User: The target is a cupin domain-containing protein: MEVVKFAEAPFYTAPHHEDVVARRLQGGVASSTDFALVGHSYLRDGAKVQMSAGTFGKVYVITEGSLIIEQEDGVEHVLELFDSIHIPAGEARAIRNDSGAGATMIVITPPVPA
The starting antibody Fv, with each chain numbered sequentially: VH: QVQLQESGPGLVKPSETLSLTCTVSGFSISDYALHWVRQAPGKGLEWLGVITSSGRTFYNTPFTSRLTISVDTSKNQFSLKLSSVTAADTAVYYCARQYDGAFDHWGQGTLVTVSS VL: EIVLTQSPDFQSVTPKEKVTITCRASQSISFILHWYQQKPDQSPKLLIKHADELLSGIPSRFSGSGSGTDFTLTINSLEAEDAATYYCQQGTDGQFTFGQGTKLEIK

Co-folded model of the target and the binder:
Amino acid sequence: MEVVKFAEAPFYTAPHHEDVVARRLQGGVASSTDFALVGHSYLRDGAKVQMSAGTFGKVYVITEGSLIIEQEDGVEHVLELFDSIHIPAGEARAIRNDSGAGATMIVITPPVPA
Amino acid sequence: QVQLQESGPGLVKPSETLSLTCTVSGFSISDYALHWVRQAPGKGLEWLGVITSSGRTFYNTPFTSRLTISVDTSKNQFSLKLSSVTAADTAVYYCARQYDGAFDHWGQGTLVTVSS
Amino acid sequence: EIVLTQSPDFQSVTPKEKVTITCRASQSISFILHWYQQKPDQSPKLLIKHADELLSGIPSRFSGSGSGTDFTLTINSLEAEDAATYYCQQGTDGQFTFGQGTKLEIK
Repeated sequence: MEVVKFAEAPFYTAPHHEDVVARRLQGGVASSTDFALVGHSYLRDGAKVQMSAGTFGKVYVITEGSLIIEQEDGVEHVLELFDSIHIPAGEARAIRNDSGAGATMIVITPPVPA
Repeated sequence: QVQLQESGPGLVKPSETLSLTCTVSGFSISDYALHWVRQAPGKGLEWLGVITSSGRTFYNTPFTSRLTISVDTSKNQFSLKLSSVTAADTAVYYCARQYDGAFDHWGQGTLVTVSS
Repeated sequence: EIVLTQSPDFQSVTPKEKVTITCRASQSISFILHWYQQKPDQSPKLLIKHADELLSGIPSRFSGSGSGTDFTLTINSLEAEDAATYYCQQGTDGQFTFGQGTKLEIK
């Protein structure tokens, strides 16, 4: 079993995530887990993630506050505490925090091949 | 309160192994990532490596072949070994505790001179 | 590897003046940048974490700002005891780097 304490969880960066504080909770440099990457993202009020698509699908689970997930066609999804969304590989999305407070989410992605 | 203290020989001969210990108090070594950082005389800070609370190690790239960081949980200590030293390894060596990506507590530093 | 480049390397400053030190990252690090003060013959002291969070006990004349690649440390009314070398630092993917340092001297 491998515990990763939140305060020591390694930070990571991603393209178009200048407004996001991202921590690796499990997998990658955080632990030897090889079936998933688990991240934690903090978004300050007013934070944005530009419209972009990833090569792998992902799941977001809101753990504090609320976030808006935008589709490329303009459809928006307002997610609140414990709401979740699956974003398929190749599907573009943007993210913003217009809530007036900080927001957090868990990010789950497939492992990156060695 | 939270304290870190470096100890070890102040003089090491070229080609030998530099060995230092950091003794911590006020927190459990198994709850924090712990770092070694050095500073050559008149120069800036250089990160050497880290050991996580789970025992994983990450080293600065130039040091991967020479550096070992290890922990002794029973003594609340962690250590540094740097092999094959040269005069370029003369520096003040610091241990530091990580919190939220920053180094919130530092040891006082110990000067290690590499000289014949 | 993420390189942090500070500017200026050295600055001679007058008490009561406003001083600005910059740190530029070679790629985006969000706002996960930290500032340290190191006085002669002392250990570094954490001043600011996460770009703008002032640590307890640090004078309010110190402030920080920035995100992405460009960060600033500001001393709004310099005091004589602020003569020191200042470093920025980041850590991502288990790798940590410091800027080269900015030395402030009192004129």

Reply: All structures and binding changes here are computational predictions, not observations.

User: Is VH S53→T/F58→E worth synthesizing for tighter binding?

Reply: No, it is predicted to bind worse. VH S53 hydrogen-bonds to target E8, and VH F58 rests against target V29. Glutamate may suit that greasy contact poorly, but the mutant cannot be placed reliably.

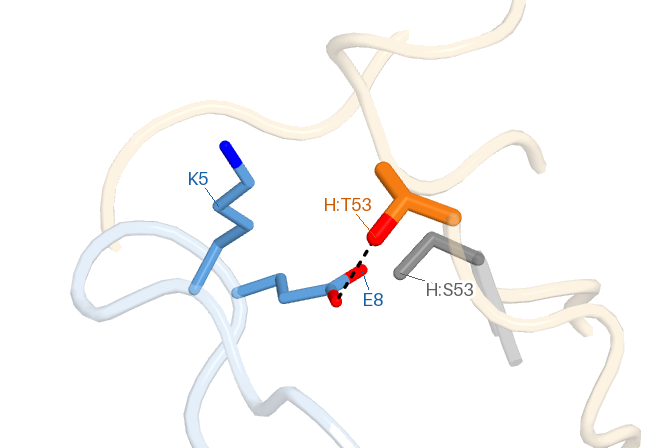
VH S53→T near target K5 and E8, with the old side chain gray, the new one orange and target residues blue. Here and below, any dashes link polar atoms that lie close in one sampled model; the text goes by what most predictions agree on, which may be fewer bonds.

User: VH S53→H/D100→M: keep or toss?

Reply: Toss; predicted binding worsens sharply. The pose is uncertain, but methionine cannot reproduce VH D100's salt bridge to target R23, and histidine may crowd target E8.

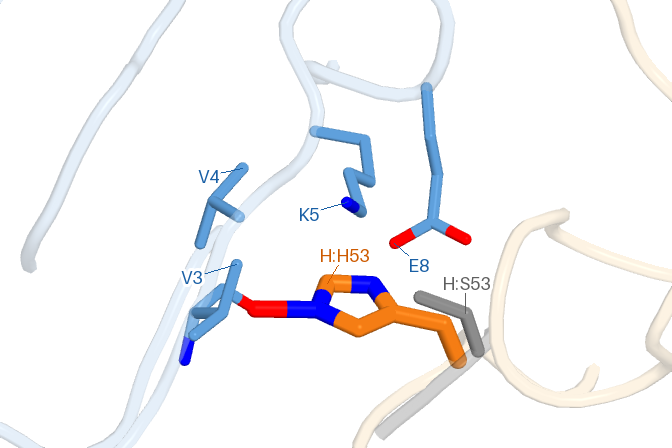
VH S53→H near target V3, V4, K5 and E8.

User: What happens with VL S30→L/D93→G?

Reply: Modelled binding gets much weaker, with no dependable pose. Both original residues hydrogen-bond to target backbone: VL S30 at E18 and V20, VL D93 at F11. Leucine lacks serine's hydroxyl, and glycine may loosen its loop.

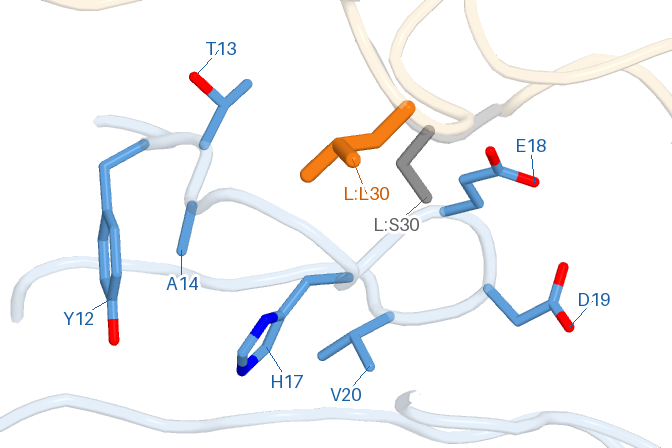
VL S30→L near target H17, E18 and V20.

User: Is VL F31→R/T92→I worth making?

Reply: Yes, predicted binding improves, making this the incumbent. VL I92 packs against target F11 and T13, which threonine only grazed. VL R31 trades phenylalanine's packing on target V21, Y42 and R44 for contact with acidic D19, though it sits near positive R44. Either replacement could supply the gain.

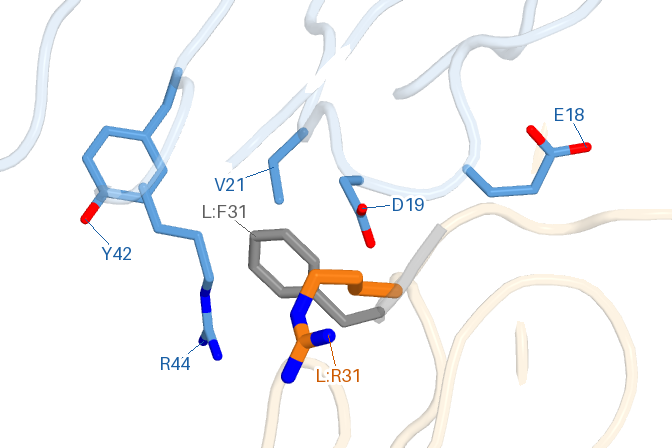
VL F31→R near target D19, V21, Y42 and R44.

User: Keep or toss VH S53→N/VL G91→F?

Reply: Toss; computed binding worsens. VL F91 adds packing against target P10 and F11, but VH N53 loses serine's hydrogen bonds to target E8, which may matter more.

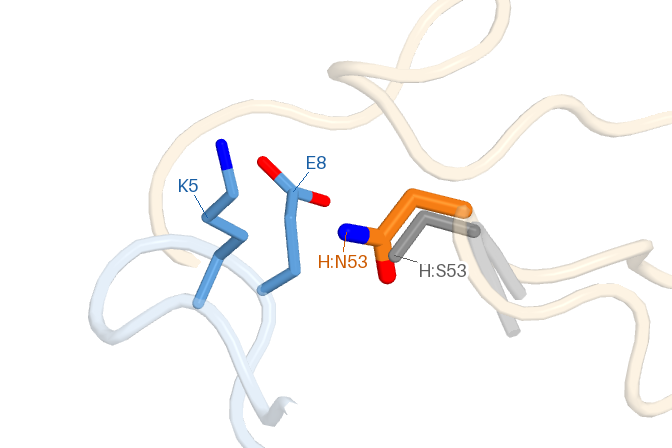
VH S53→N near target K5 and E8.

User: What if we go with VH Q98→V/VL R31→F?

Reply: Binding is expected to weaken. VH V98 loses only marginal contacts. VL F31 regains target V21, but VL S30's bond to target H17 and VL H50's contact with target F11 disappear, possibly outweighing that.

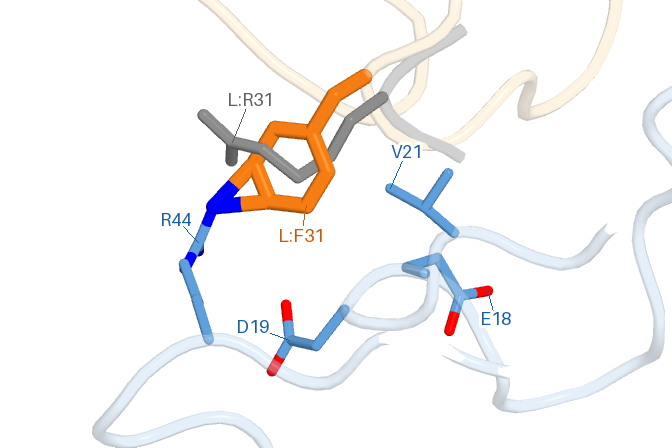
VL R31→F near target D19, V21 and R44.

User: Does VH Q98→E/VL S28→N merit synthesis?

Reply: Yes, predicted binding improves greatly, and it becomes the incumbent. VL N28 makes a hydrogen bond to target A14's backbone that serine lacked, while VH E98 merely brushes target F11. Elsewhere, VL R31 gains a salt bridge to target D19, and VH S30 and T52 engage target K5 and E8, so some benefit may be indirect.

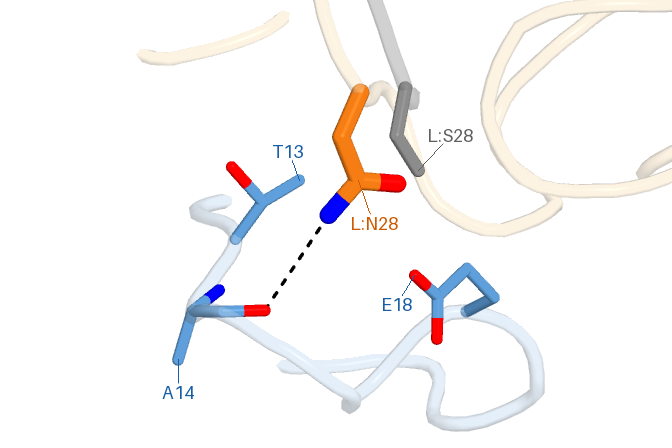
VL S28→N near target T13, A14 and E18.

User: VL S30→E/G91→A: keep or toss?

Reply: Toss; modelled binding is far worse, and the pose is unresolved. VL S30 bonds to target backbone at H17 and V20 and touches target E18, which could repel a glutamate. VL G91 only skims target F11.

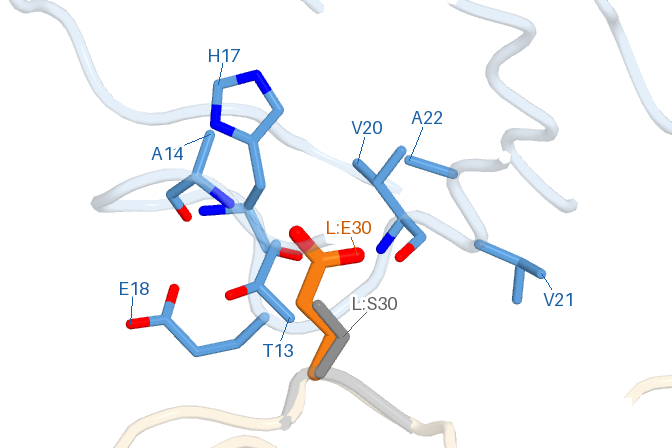
VL S30→E, overlaid on the incumbent's pose, near target H17, E18 and V20.

User: What does VL R31→F/D93→N do to binding?

Reply: It is predicted to fall steeply. VL F31 cannot keep the salt bridge to target D19, a plausible cost. VL N93 preserves the backbone bond to target F11 but loses contact with target V29.

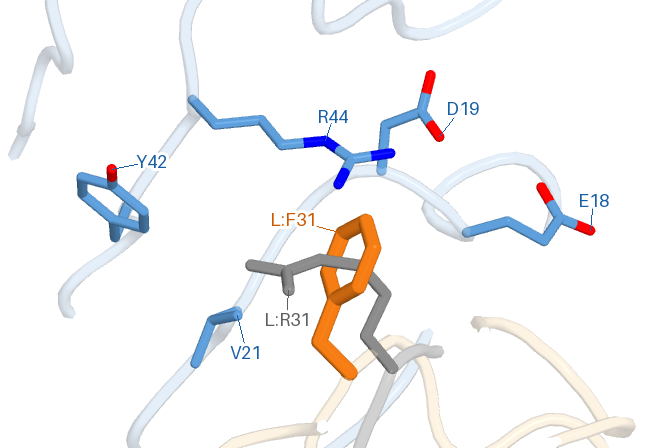
VL R31→F near target D19, V21, Y42 and R44.

User: Should I synthesize VH S30→D/R56→V?

Reply: No, expect much weaker binding. No trustworthy pose emerges, but valine cannot replace VH R56's salt bridge to target E2 or its reach to the target backbone at V29 and A30. VH S30's backbone bond to target K5 may also suffer.

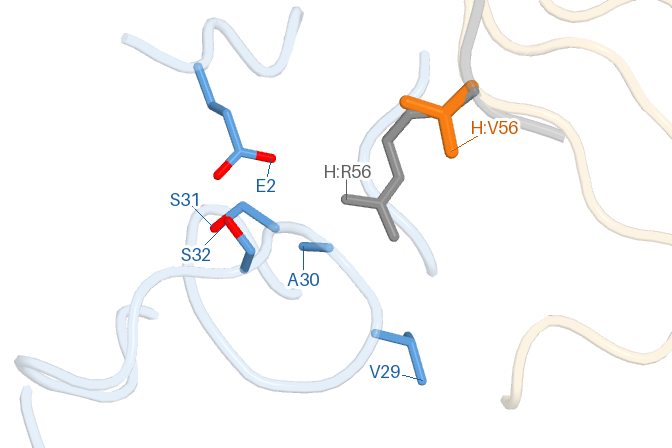
VH R56→V, overlaid on the incumbent's pose, near target E2, V29 and A30.

User: Keep or toss VH S30→T/F58→P?

Reply: Toss; predicted binding worsens. VH T30 lets go of target K5, and VH P58 loses the aromatic ring's packing against target V29. Contacts gained with target A7 and F11 apparently do not compensate.

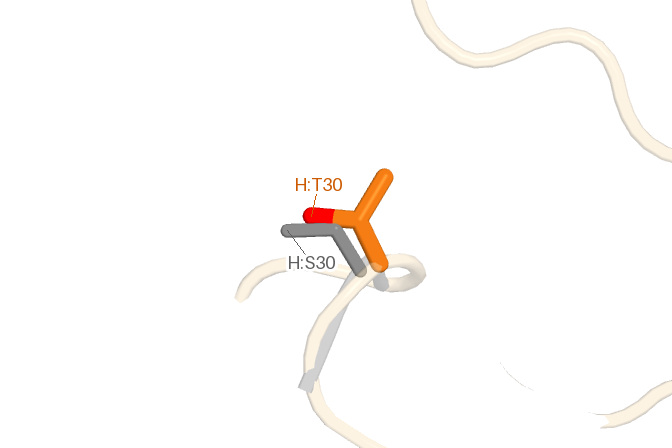
VH S30→T, with the incumbent overlaid on the mutant's pose and no target residue close enough to draw.

User: What happens with VH D100→R/VL N28→S?

Reply: Computed binding gets much weaker. VH R100 puts a positive charge beside target R23, probably turning attraction into repulsion. VL S28 also gives up the bond to target A14, and VL R31 loses its bridge to target D19.

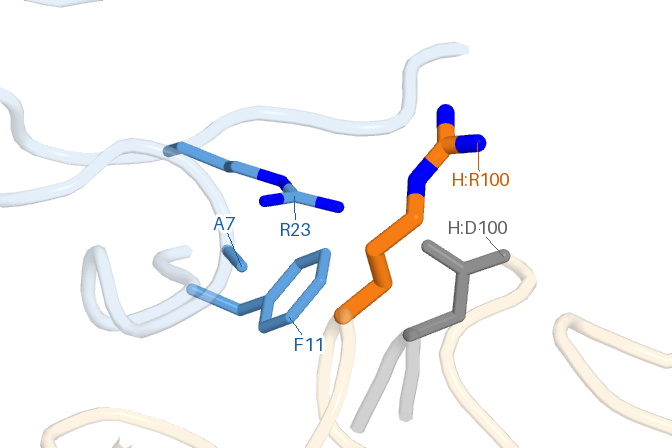
VH D100→R near target A7, F11 and R23.

User: Is VH A33→Y/R56→I worth synthesizing?

Reply: No, it is predicted to bind far worse, and its placement is unclear. Isoleucine removes the charge VH R56 offers target E2. Tyrosine may be too bulky where VH A33's backbone bonds to target E8.

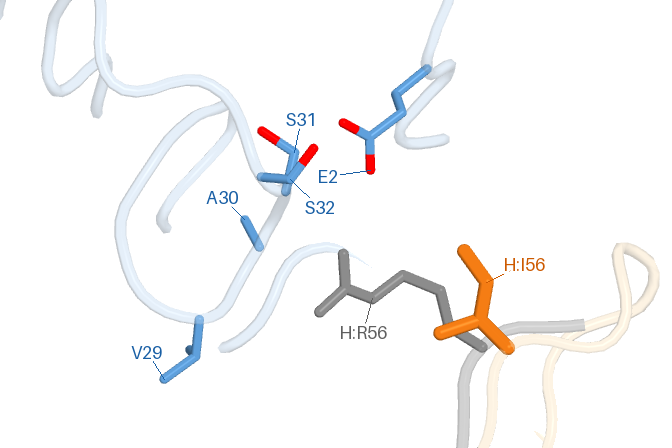
VH R56→I, overlaid on the incumbent's pose, near target E2, V29 and A30.

User: VL N28→S/D93→N: keep or toss?

Reply: Toss; modelled binding declines. The shorter VL S28 no longer bonds to target A14, while VL N93 holds target F11 but releases V29. VL R31's salt bridge to target D19 also goes.

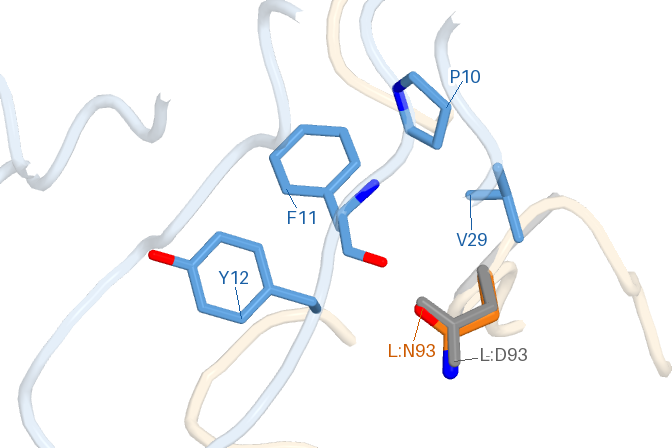
VL D93→N near target F11, Y12 and V29.

User: What if we choose VH G101→R/VL D52→I?

Reply: Predicted binding drops sharply, without a reliable pose. Isoleucine cannot form VL D52's salt bridge to target R44. VH G101 lies at the edge of target F11, where arginine might not fit and could repel target R23.

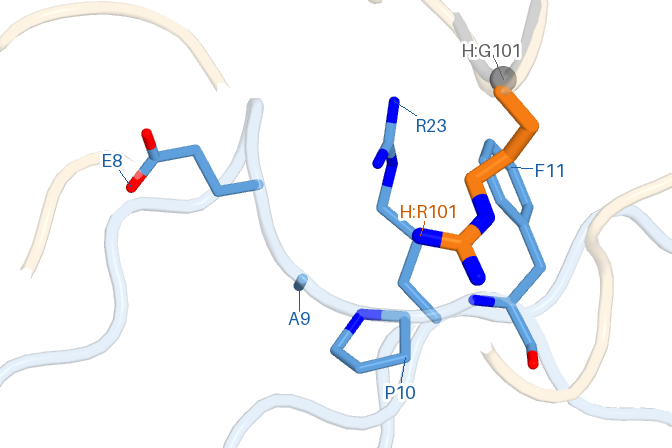
VH G101→R, overlaid on the incumbent's pose, near target F11 and R23.

User: Is VL H50→F/Q95→I worth making for tighter binding?

Reply: Yes, it is predicted to bind better and becomes the incumbent. VL F50 settles against target F11 and V21, which histidine hardly reached, while VL position 95 makes no lasting contact before or after. Better hydrophobic packing is a plausible reason, though neither replacement is tested alone.

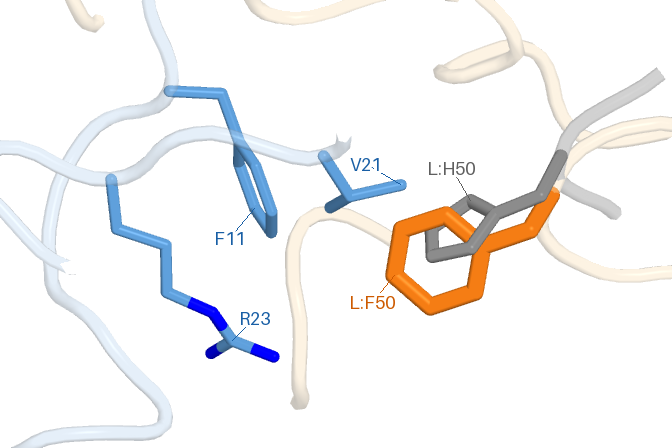
VL H50→F near target F11, V21 and R23.

User: Which design is best overall?

Reply: This incumbent, predicted to bind far better than the start and modelled with a confident interface. It carries VH Q98→E and VL S28→N/F31→R/H50→F/T92→I/Q95→I.

Its sequence: VH: QVQLQESGPGLVKPSETLSLTCTVSGFSISDYALHWVRQAPGKGLEWLGVITSSGRTFYNTPFTSRLTISVDTSKNQFSLKLSSVTAADTAVYYCAREYDGAFDHWGQGTLVTVSS VL: EIVLTQSPDFQSVTPKEKVTITCRASQNISRILHWYQQKPDQSPKLLIKFADELLSGIPSRFSGSGSGTDFTLTINSLEAEDAATYYCQQGIDGIFTFGQGTKLEIK

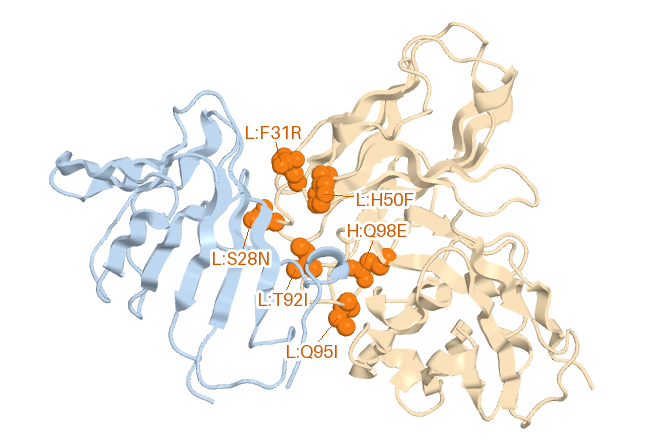
The final complex, with the target pale blue, the binder pale orange and side chains that differ from the start as orange spheres.

User: What does this target want from a binder?

Reply: The predictions favor hydrophobic side chains around target F11, supplied by VL I32, F50 and I92, with matched charges around them. VH D31, R56 and D100 pair with target K5, E2 and R23, respectively, and VL R31 and D52 with target D19 and R44.

They also favor small residues at close hydrogen bonds: VH A33 and S53 at target E8, and VL S30 at the target backbone of E18 and V20. VL D93, whose backbone bonds to target F11, is worth retaining. So are VL N28 and VH F58, although their earlier contacts do not persist in the final model.

Because replacements come in pairs, individual blame is an inference. Still, the predictions argue against enlarging those small residues, swapping salt-bridge partners for hydrophobic side chains, or placing positive charge beside target R23.